# Mutations at the interface between a minibinder and an N-acetyltransferase

The starting design was a 64-residue minibinder directed at UDP-4-amino-4,6-dideoxy-N-acetyl-beta-L-altrosamine N-acetyltransferase from Phyllobacteriaceae. All structures and binding effects were computed rather than measured.

Target sequence: MNKPDGVVLHFRNVTELSEADLSKILSIRNELPVRNNMYTSHQIGAEEHKSWVDGLRSSPDRKFFSVEHGGKIVGAAGLSAINSAHKRADWAFYISQAVQGRGIGSALEQQFLDLVFSTFDIEKLNCEVIEFNEKVIAMHERFGFLREGFRRDHVIRDGRKYGAVLLGITKAEWESRK

Starting binder sequence: MPRDLMAEAEKDLEEFFKNPDDPEPFLRKYKDSESIYLYLISFLPRNSPERKYVEEVRKRILAE

Structure prediction before any mutation:
Amino acid sequence: MNKPDGVVLHFRNVTELSEADLSKILSIRNELPVRNNMYTSHQIGAEEHKSWVDGLRSSPDRKFFSVEHGGKIVGAAGLSAINSAHKRADWAFYISQAVQGRGIGSALEQQFLDLVFSTFDIEKLNCEVIEFNEKVIAMHERFGFLREGFRRDHVIRDGRKYGAVLLGITKAEWESRK
Amino acid sequence: MPRDLMAEAEKDLEEFFKNPDDPEPFLRKYKDSESIYLYLISFLPRNSPERKYVEEVRKRILAE
Repeated sequence: MNKPDGVVLHFRNVTELSEADLSKILSIRNELPVRNNMYTSHQIGAEEHKSWVDGLRSSPDRKFFSVEHGGKIVGAAGLSAINSAHKRADWAFYISQAVQGRGIGSALEQQFLDLVFSTFDIEKLNCEVIEFNEKVIAMHERFGFLREGFRRDHVIRDGRKYGAVLLGITKAEWESRK
Repeated sequence: MPRDLMAEAEKDLEEFFKNPDDPEPFLRKYKDSESIYLYLISFLPRNSPERKYVEEVRKRILAE
């Protein structure tokens, strides 16, 4: 079988991963640049992470996947607030600092949205981004996400308050892109 | 995913693509792995009849 050219990503459900692979996911989540762009910036312990994974197995409103390039875990991406009646979900992701500048972020957005809109019966995908994460906001907009709002004082980090930018895209908008 | 299971799936997938008309043996063998299913469909064009058929067979198998 011929593989496509370019950056090709694969996604595995984290509930199917070995403990070694889960430890790799956890280590990427705990990288300082990754933590600094999340709503909470504390390091996540192994027991907390295990509870989080265990919770996914019983939560139909959430799915989480490793992001893999060249057989290596380079990040993670997931869905939350999955609502089957309204065919909508929220999404979020993180990518290891070690693979920045290699087109992984752009490939992830393209390939994960393709997966979501083709596989999980979703018509609308939303995300929230802390206001200072301008790179991710710009990337979402470049891929066709539209701003839908701004939540003032939504996040408290290190004694400071920050807003969150709300963005969304429909399946129809995604599929109409060239 | 255990390394042995993934290696087994890759071998089985090579055999499937030699004669892709019948996806059911592959889909039944790996019915409990969303990851292996997503791996299979990553090789099928998004709107192709082949992918639609694989999706239909998987839905049927999961509903049994």

The binder sat mainly on its third helix. Its Met1, Ser33, Glu34 and Ser35 hydrogen-bonded to target Glu16, while its Leu38 rested against target Phe65 and Leu115. In the following loop, binder Arg46 formed salt bridges with target Asp114 and Glu175. Each variant was made from, and compared with, the best design up to that point, called the baseline.

## The third helix and its polar contacts

Together, M1Y, F17Y and E34P made predicted binding weaker and were dropped. No reliable pose emerged. In the baseline, binder Glu34 hydrogen-bonded to target Asn13 and Glu16 and paired with target Lys63. Proline lacks both a carboxylate and a backbone NH, which may have disrupted this network, although its effect was not isolated.

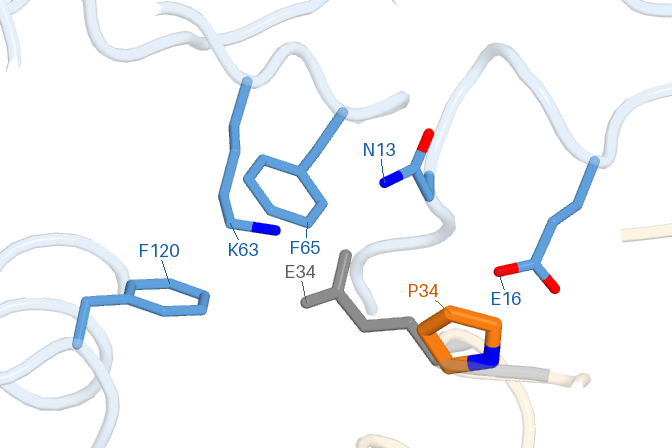
E34P, overlaid on the baseline pose near target Asn13, Glu16 and Lys63, with the old side chain gray, the new one orange and target residues blue. In every panel, a dashed line is a polar contact in that particular model; the text counts only contacts that most of the models share.

When F17Y and L38I were introduced, modelled binding stayed about the same, and the baseline was retained. Binder residue 17 still touched target Met1, and Ile38, like leucine, met target Phe65 and Leu115, suggesting that this patch accepted either aliphatic shape. Binder Glu34 gained contact with target Phe120, while binder Arg46 lost its salt bridge to target Glu175.

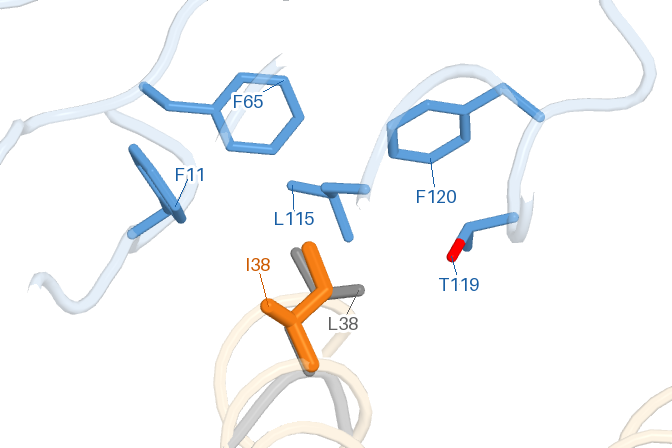
L38I beside target Phe65, Leu115 and Phe120.

The prediction for I41V was a loss, so the baseline stood. Binder Ile41 had only grazed target Thr119, yet the variant could not be placed with confidence. So marginal a contact did not explain the result.

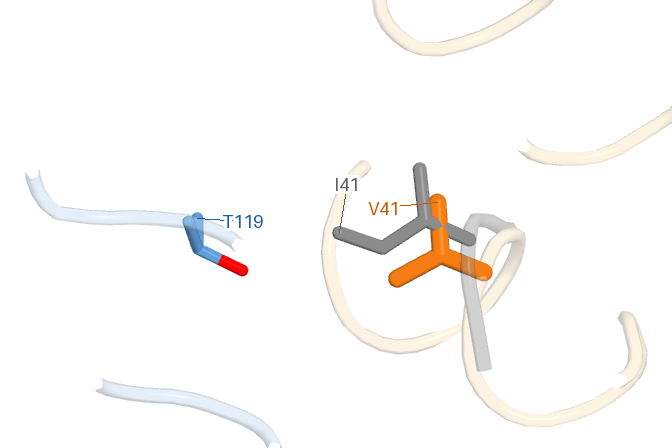
I41V beside target Thr119.

## The surface around target Ser118 and Thr119

Y53R with E55V made predicted binding stronger, and this variant became the baseline. Binder residue 53 had no stable target contact in either form. Binder Glu55 had only brushed target Ser118, whereas Val55 lay against target Thr119. Binder Leu38 and Ile41 also settled against target Phe120 and Thr119, respectively, although Arg46 lost its bridge to target Glu175. Valine plausibly suited the threonine methyl group better than a carboxylate did, but neither mutation was examined alone.

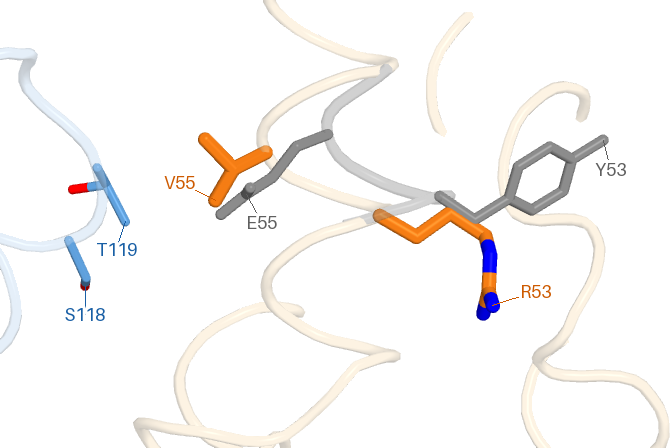
E55V and Y53R, shown with target Ser118 and Thr119.

When R46Y was introduced, predicted binding improved greatly, and the mutation was carried forward. In the baseline, binder Arg46 engaged only target Asp114, through packing and a salt bridge. Tyr46 lay against target Asp114, Ser118, Glu175 and Lys178 and hydrogen-bonded to Glu175. Despite its acidic residues, this site apparently favored a broad ring bearing a hydroxyl over a flexible positive charge.

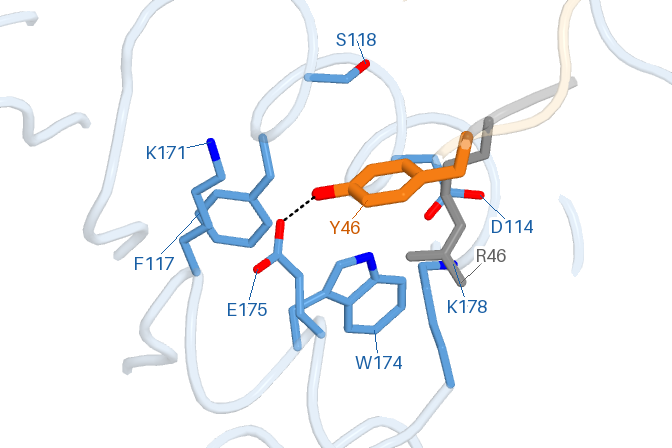
R46Y among target Asp114, Ser118, Glu175 and Lys178.

The computed result for Y37F was essentially no change, and it was not kept. Binder Phe37 pressed against target Thr119, which tyrosine had scarcely reached, but binder Ile41 lost its packing on the same residue. One contact may simply have replaced the other.

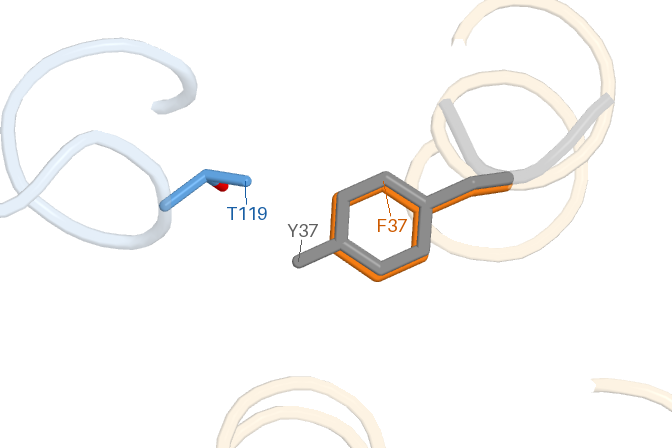
Y37F beside target Thr119.

## The edge near target Met1 and His10

A7E with Y39F made no appreciable difference to predicted binding, leaving the baseline in place. Binder residue 7 lacked a persistent target contact before and after. Binder Phe39 lay on target His10 as tyrosine had, suggesting that the ring sufficed for this contact.

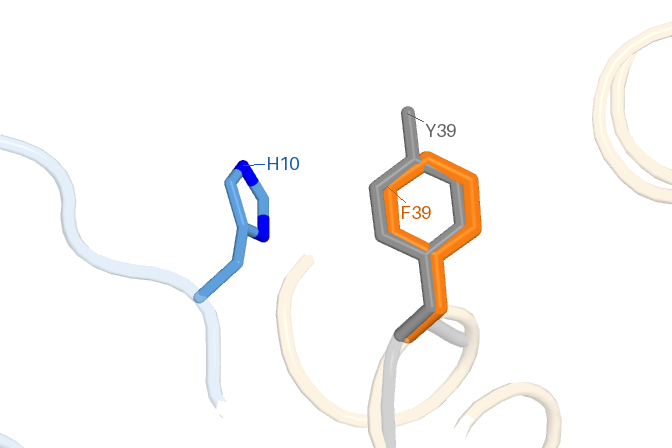
Y39F beside target His10.

When L5F and F43R were introduced, modelled binding weakened sharply, and both were discarded. Neither residue at binder position 5 steadily engaged the target. Binder Phe43 had touched target Met1, whereas Arg43 found no lasting partner, and new packing between binder Tyr37 and target Thr119 did not compensate. Either the loss of a nonpolar contact or a disturbance of the binder's fold could have contributed.

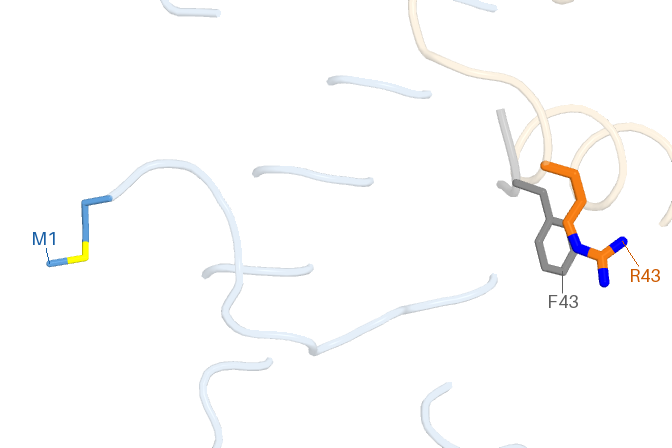
F43R near target Met1.

For Y39F alone, the prediction was no real change, and the baseline again stood. Contact with target His10 persisted, supporting the inference that the hydroxyl of binder Tyr39 was dispensable.

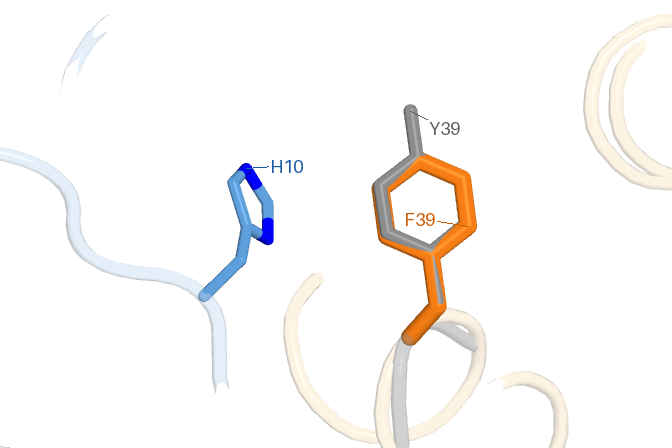
The single mutation Y39F beside target His10.

## The loop at residue 46 and the central patch

E34F, S35K and Y46V together made predicted binding much weaker and were not retained. The variant had no dependable pose. The mutations removed the binder Glu34 carboxylate that paired with target Lys63, the small Ser35 that bonded to target Asn13 and Glu16, and the Tyr46 ring and hydroxyl. Two separate anchoring sites were probably compromised, though the share of each was unresolved.

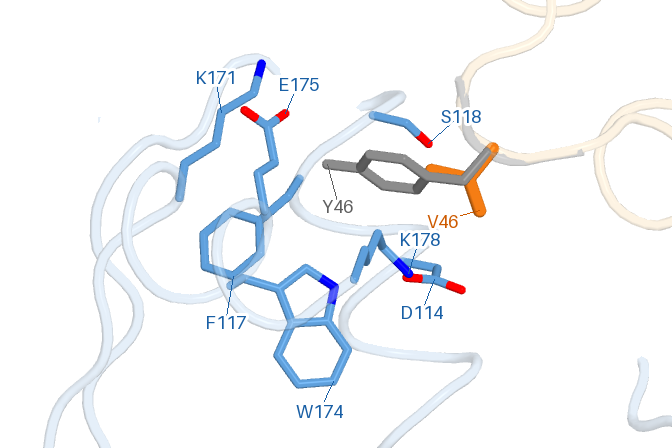
Y46V, overlaid on the baseline pose near target Asp114, Ser118, Glu175 and Lys178.

With F43H and Y46G introduced, computed binding weakened, and the baseline was kept. Binder His43 did not maintain the contact of phenylalanine with target Met1. Binder Gly46 merely skimmed target Ser118, giving up the broad packing of tyrosine and its hydrogen bond to target Glu175. Both losses may have mattered, and glycine may also have loosened the loop.

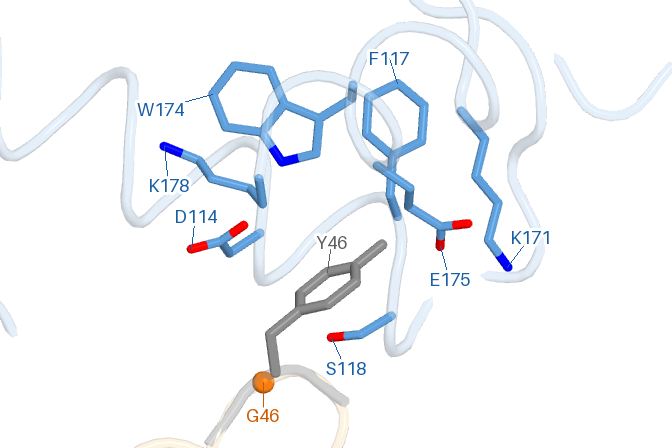
Y46G near target Asp114, Ser118 and Glu175.

The predicted outcome for L38Y was a loss, and it was set aside. Binder Tyr38 met target Phe65, Leu115 and Phe120, just as leucine had. However, binder Glu34 lost contact with target Phe65 and came near the like charge of target Glu16. Binder Tyr37 and Phe43 gained contacts with target Thr119 and His10, respectively. The larger, more polar side chain may have fitted the hydrophobic patch less well and shifted the helix.

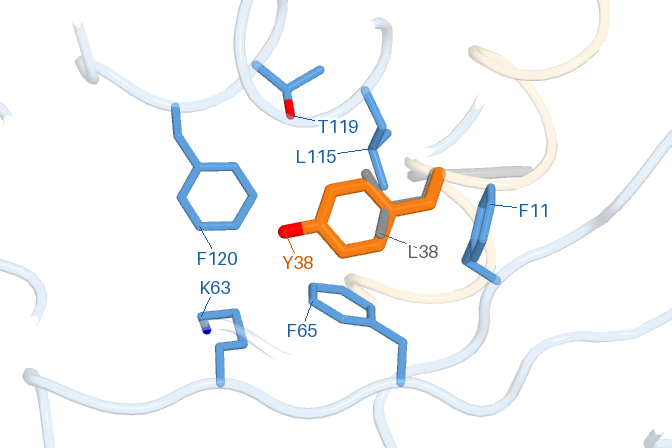
L38Y against target Phe65, Leu115 and Phe120.

M1R with Y46R made modelled binding far weaker, and neither was kept. Binder Arg1 lacked the backbone hydrogen bond of Met1 to target Glu16, and binder Arg46 again reached only target Asp114. Because R46Y alone had given a large predicted gain, its reversal probably explained much of this loss.

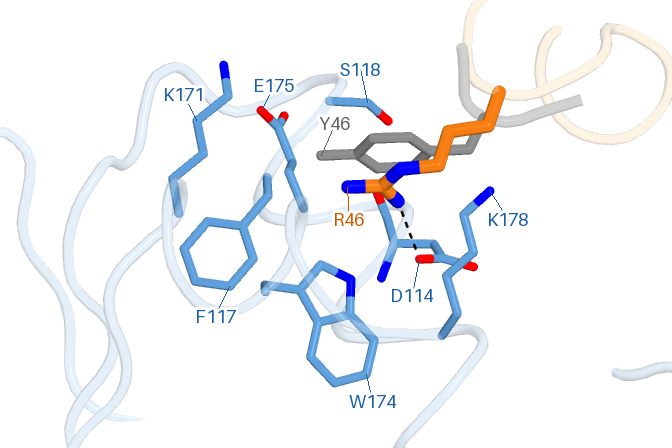
Y46R near target Asp114, Ser118 and Glu175.

## The flanks of the third helix and the binder's N-terminus

When Y37Q, Y39F and I41V were introduced together, predicted binding improved, giving a new baseline. Binder Gln37 gave up a faint contact with target Thr119, and Phe39 stayed on target His10. Where binder Ile41 had packed against target Thr119, Val41 lightly touched target Leu115, Ser118 and Thr119. In the binder's fourth helix, Arg51 gained a hydrogen bond to the backbone of target Asp114, and Val55 gained contact with target Ser118.

Smaller side chains may have let that helix settle closer, but no single mutation could be credited. Y39F alone had been neutral and I41V had been unfavorable in the starting design, suggesting that context mattered.

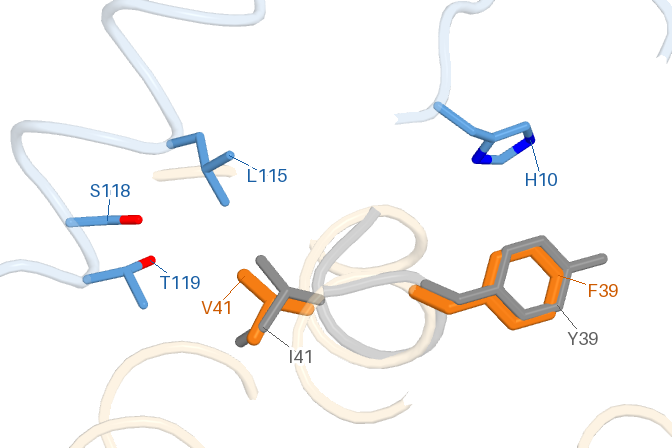
I41V and Y39F with target His10, Leu115, Ser118 and Thr119.

The prediction for P2G was no meaningful change, and it was not adopted. Consistent with this, neither proline nor glycine at binder position 2 held a steady contact with the target.

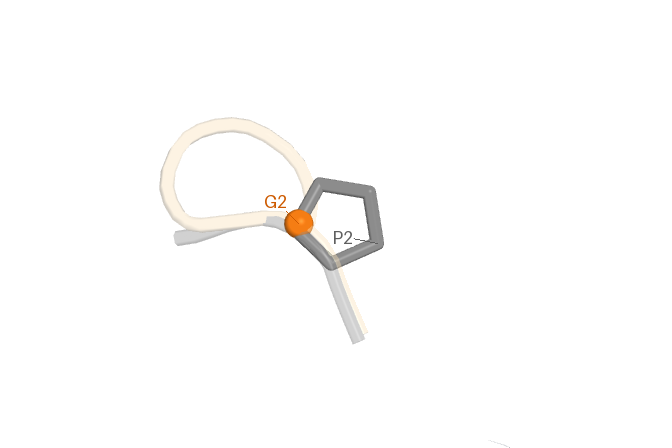
P2G, with no target residue close enough to be drawn.

## The complete interface

The best design carried Y37Q, Y39F, I41V, R46Y, Y53R and E55V. Its interface was modelled with confidence, and its predicted binding was far better than that of the starting design.

Final binder sequence: MPRDLMAEAEKDLEEFFKNPDDPEPFLRKYKDSESIQLFLVSFLPYNSPERKRVVEVRKRILAE

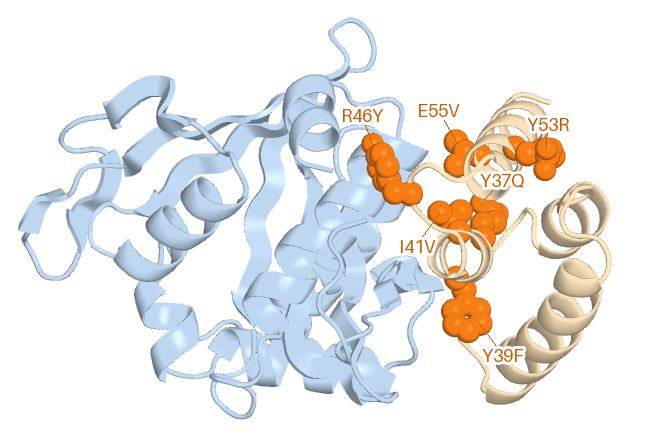
The final complex, with the target pale blue, the binder pale orange and side chains that differ from the start as orange spheres.

The predictions favored three anchors on the binder. The best supported was tyrosine at position 46, which in the final model lay against target Asp114, Phe117, Ser118 and Lys178 and hydrogen-bonded to target Glu175. The second was leucine or isoleucine at position 38, on the hydrophobic patch around target Phe65 and Leu115. The third, probed only through combined mutations, was the polar network from the binder's Met1 backbone, Ser33, Glu34 and Ser35 to target Asn13, Glu16 and Lys63.

Around these, the favored binder placed aromatic rings at positions 39 and 43 against target His10, and a compact nonpolar residue at 55 against target Ser118 and Thr119. Its Arg51 donated hydrogen bonds to target Asp114 and Ser118, and its Lys59 paired with target Asp121. Valine at 41 was favored only in the later design, alongside Gln37 and Phe39.

The predictions disfavored tyrosine at binder position 38 and arginine at 46, despite the salt bridge it offered. They also disfavored the combinations that shrank residue 46, put a polar side chain at 43 or replaced members of the polar network.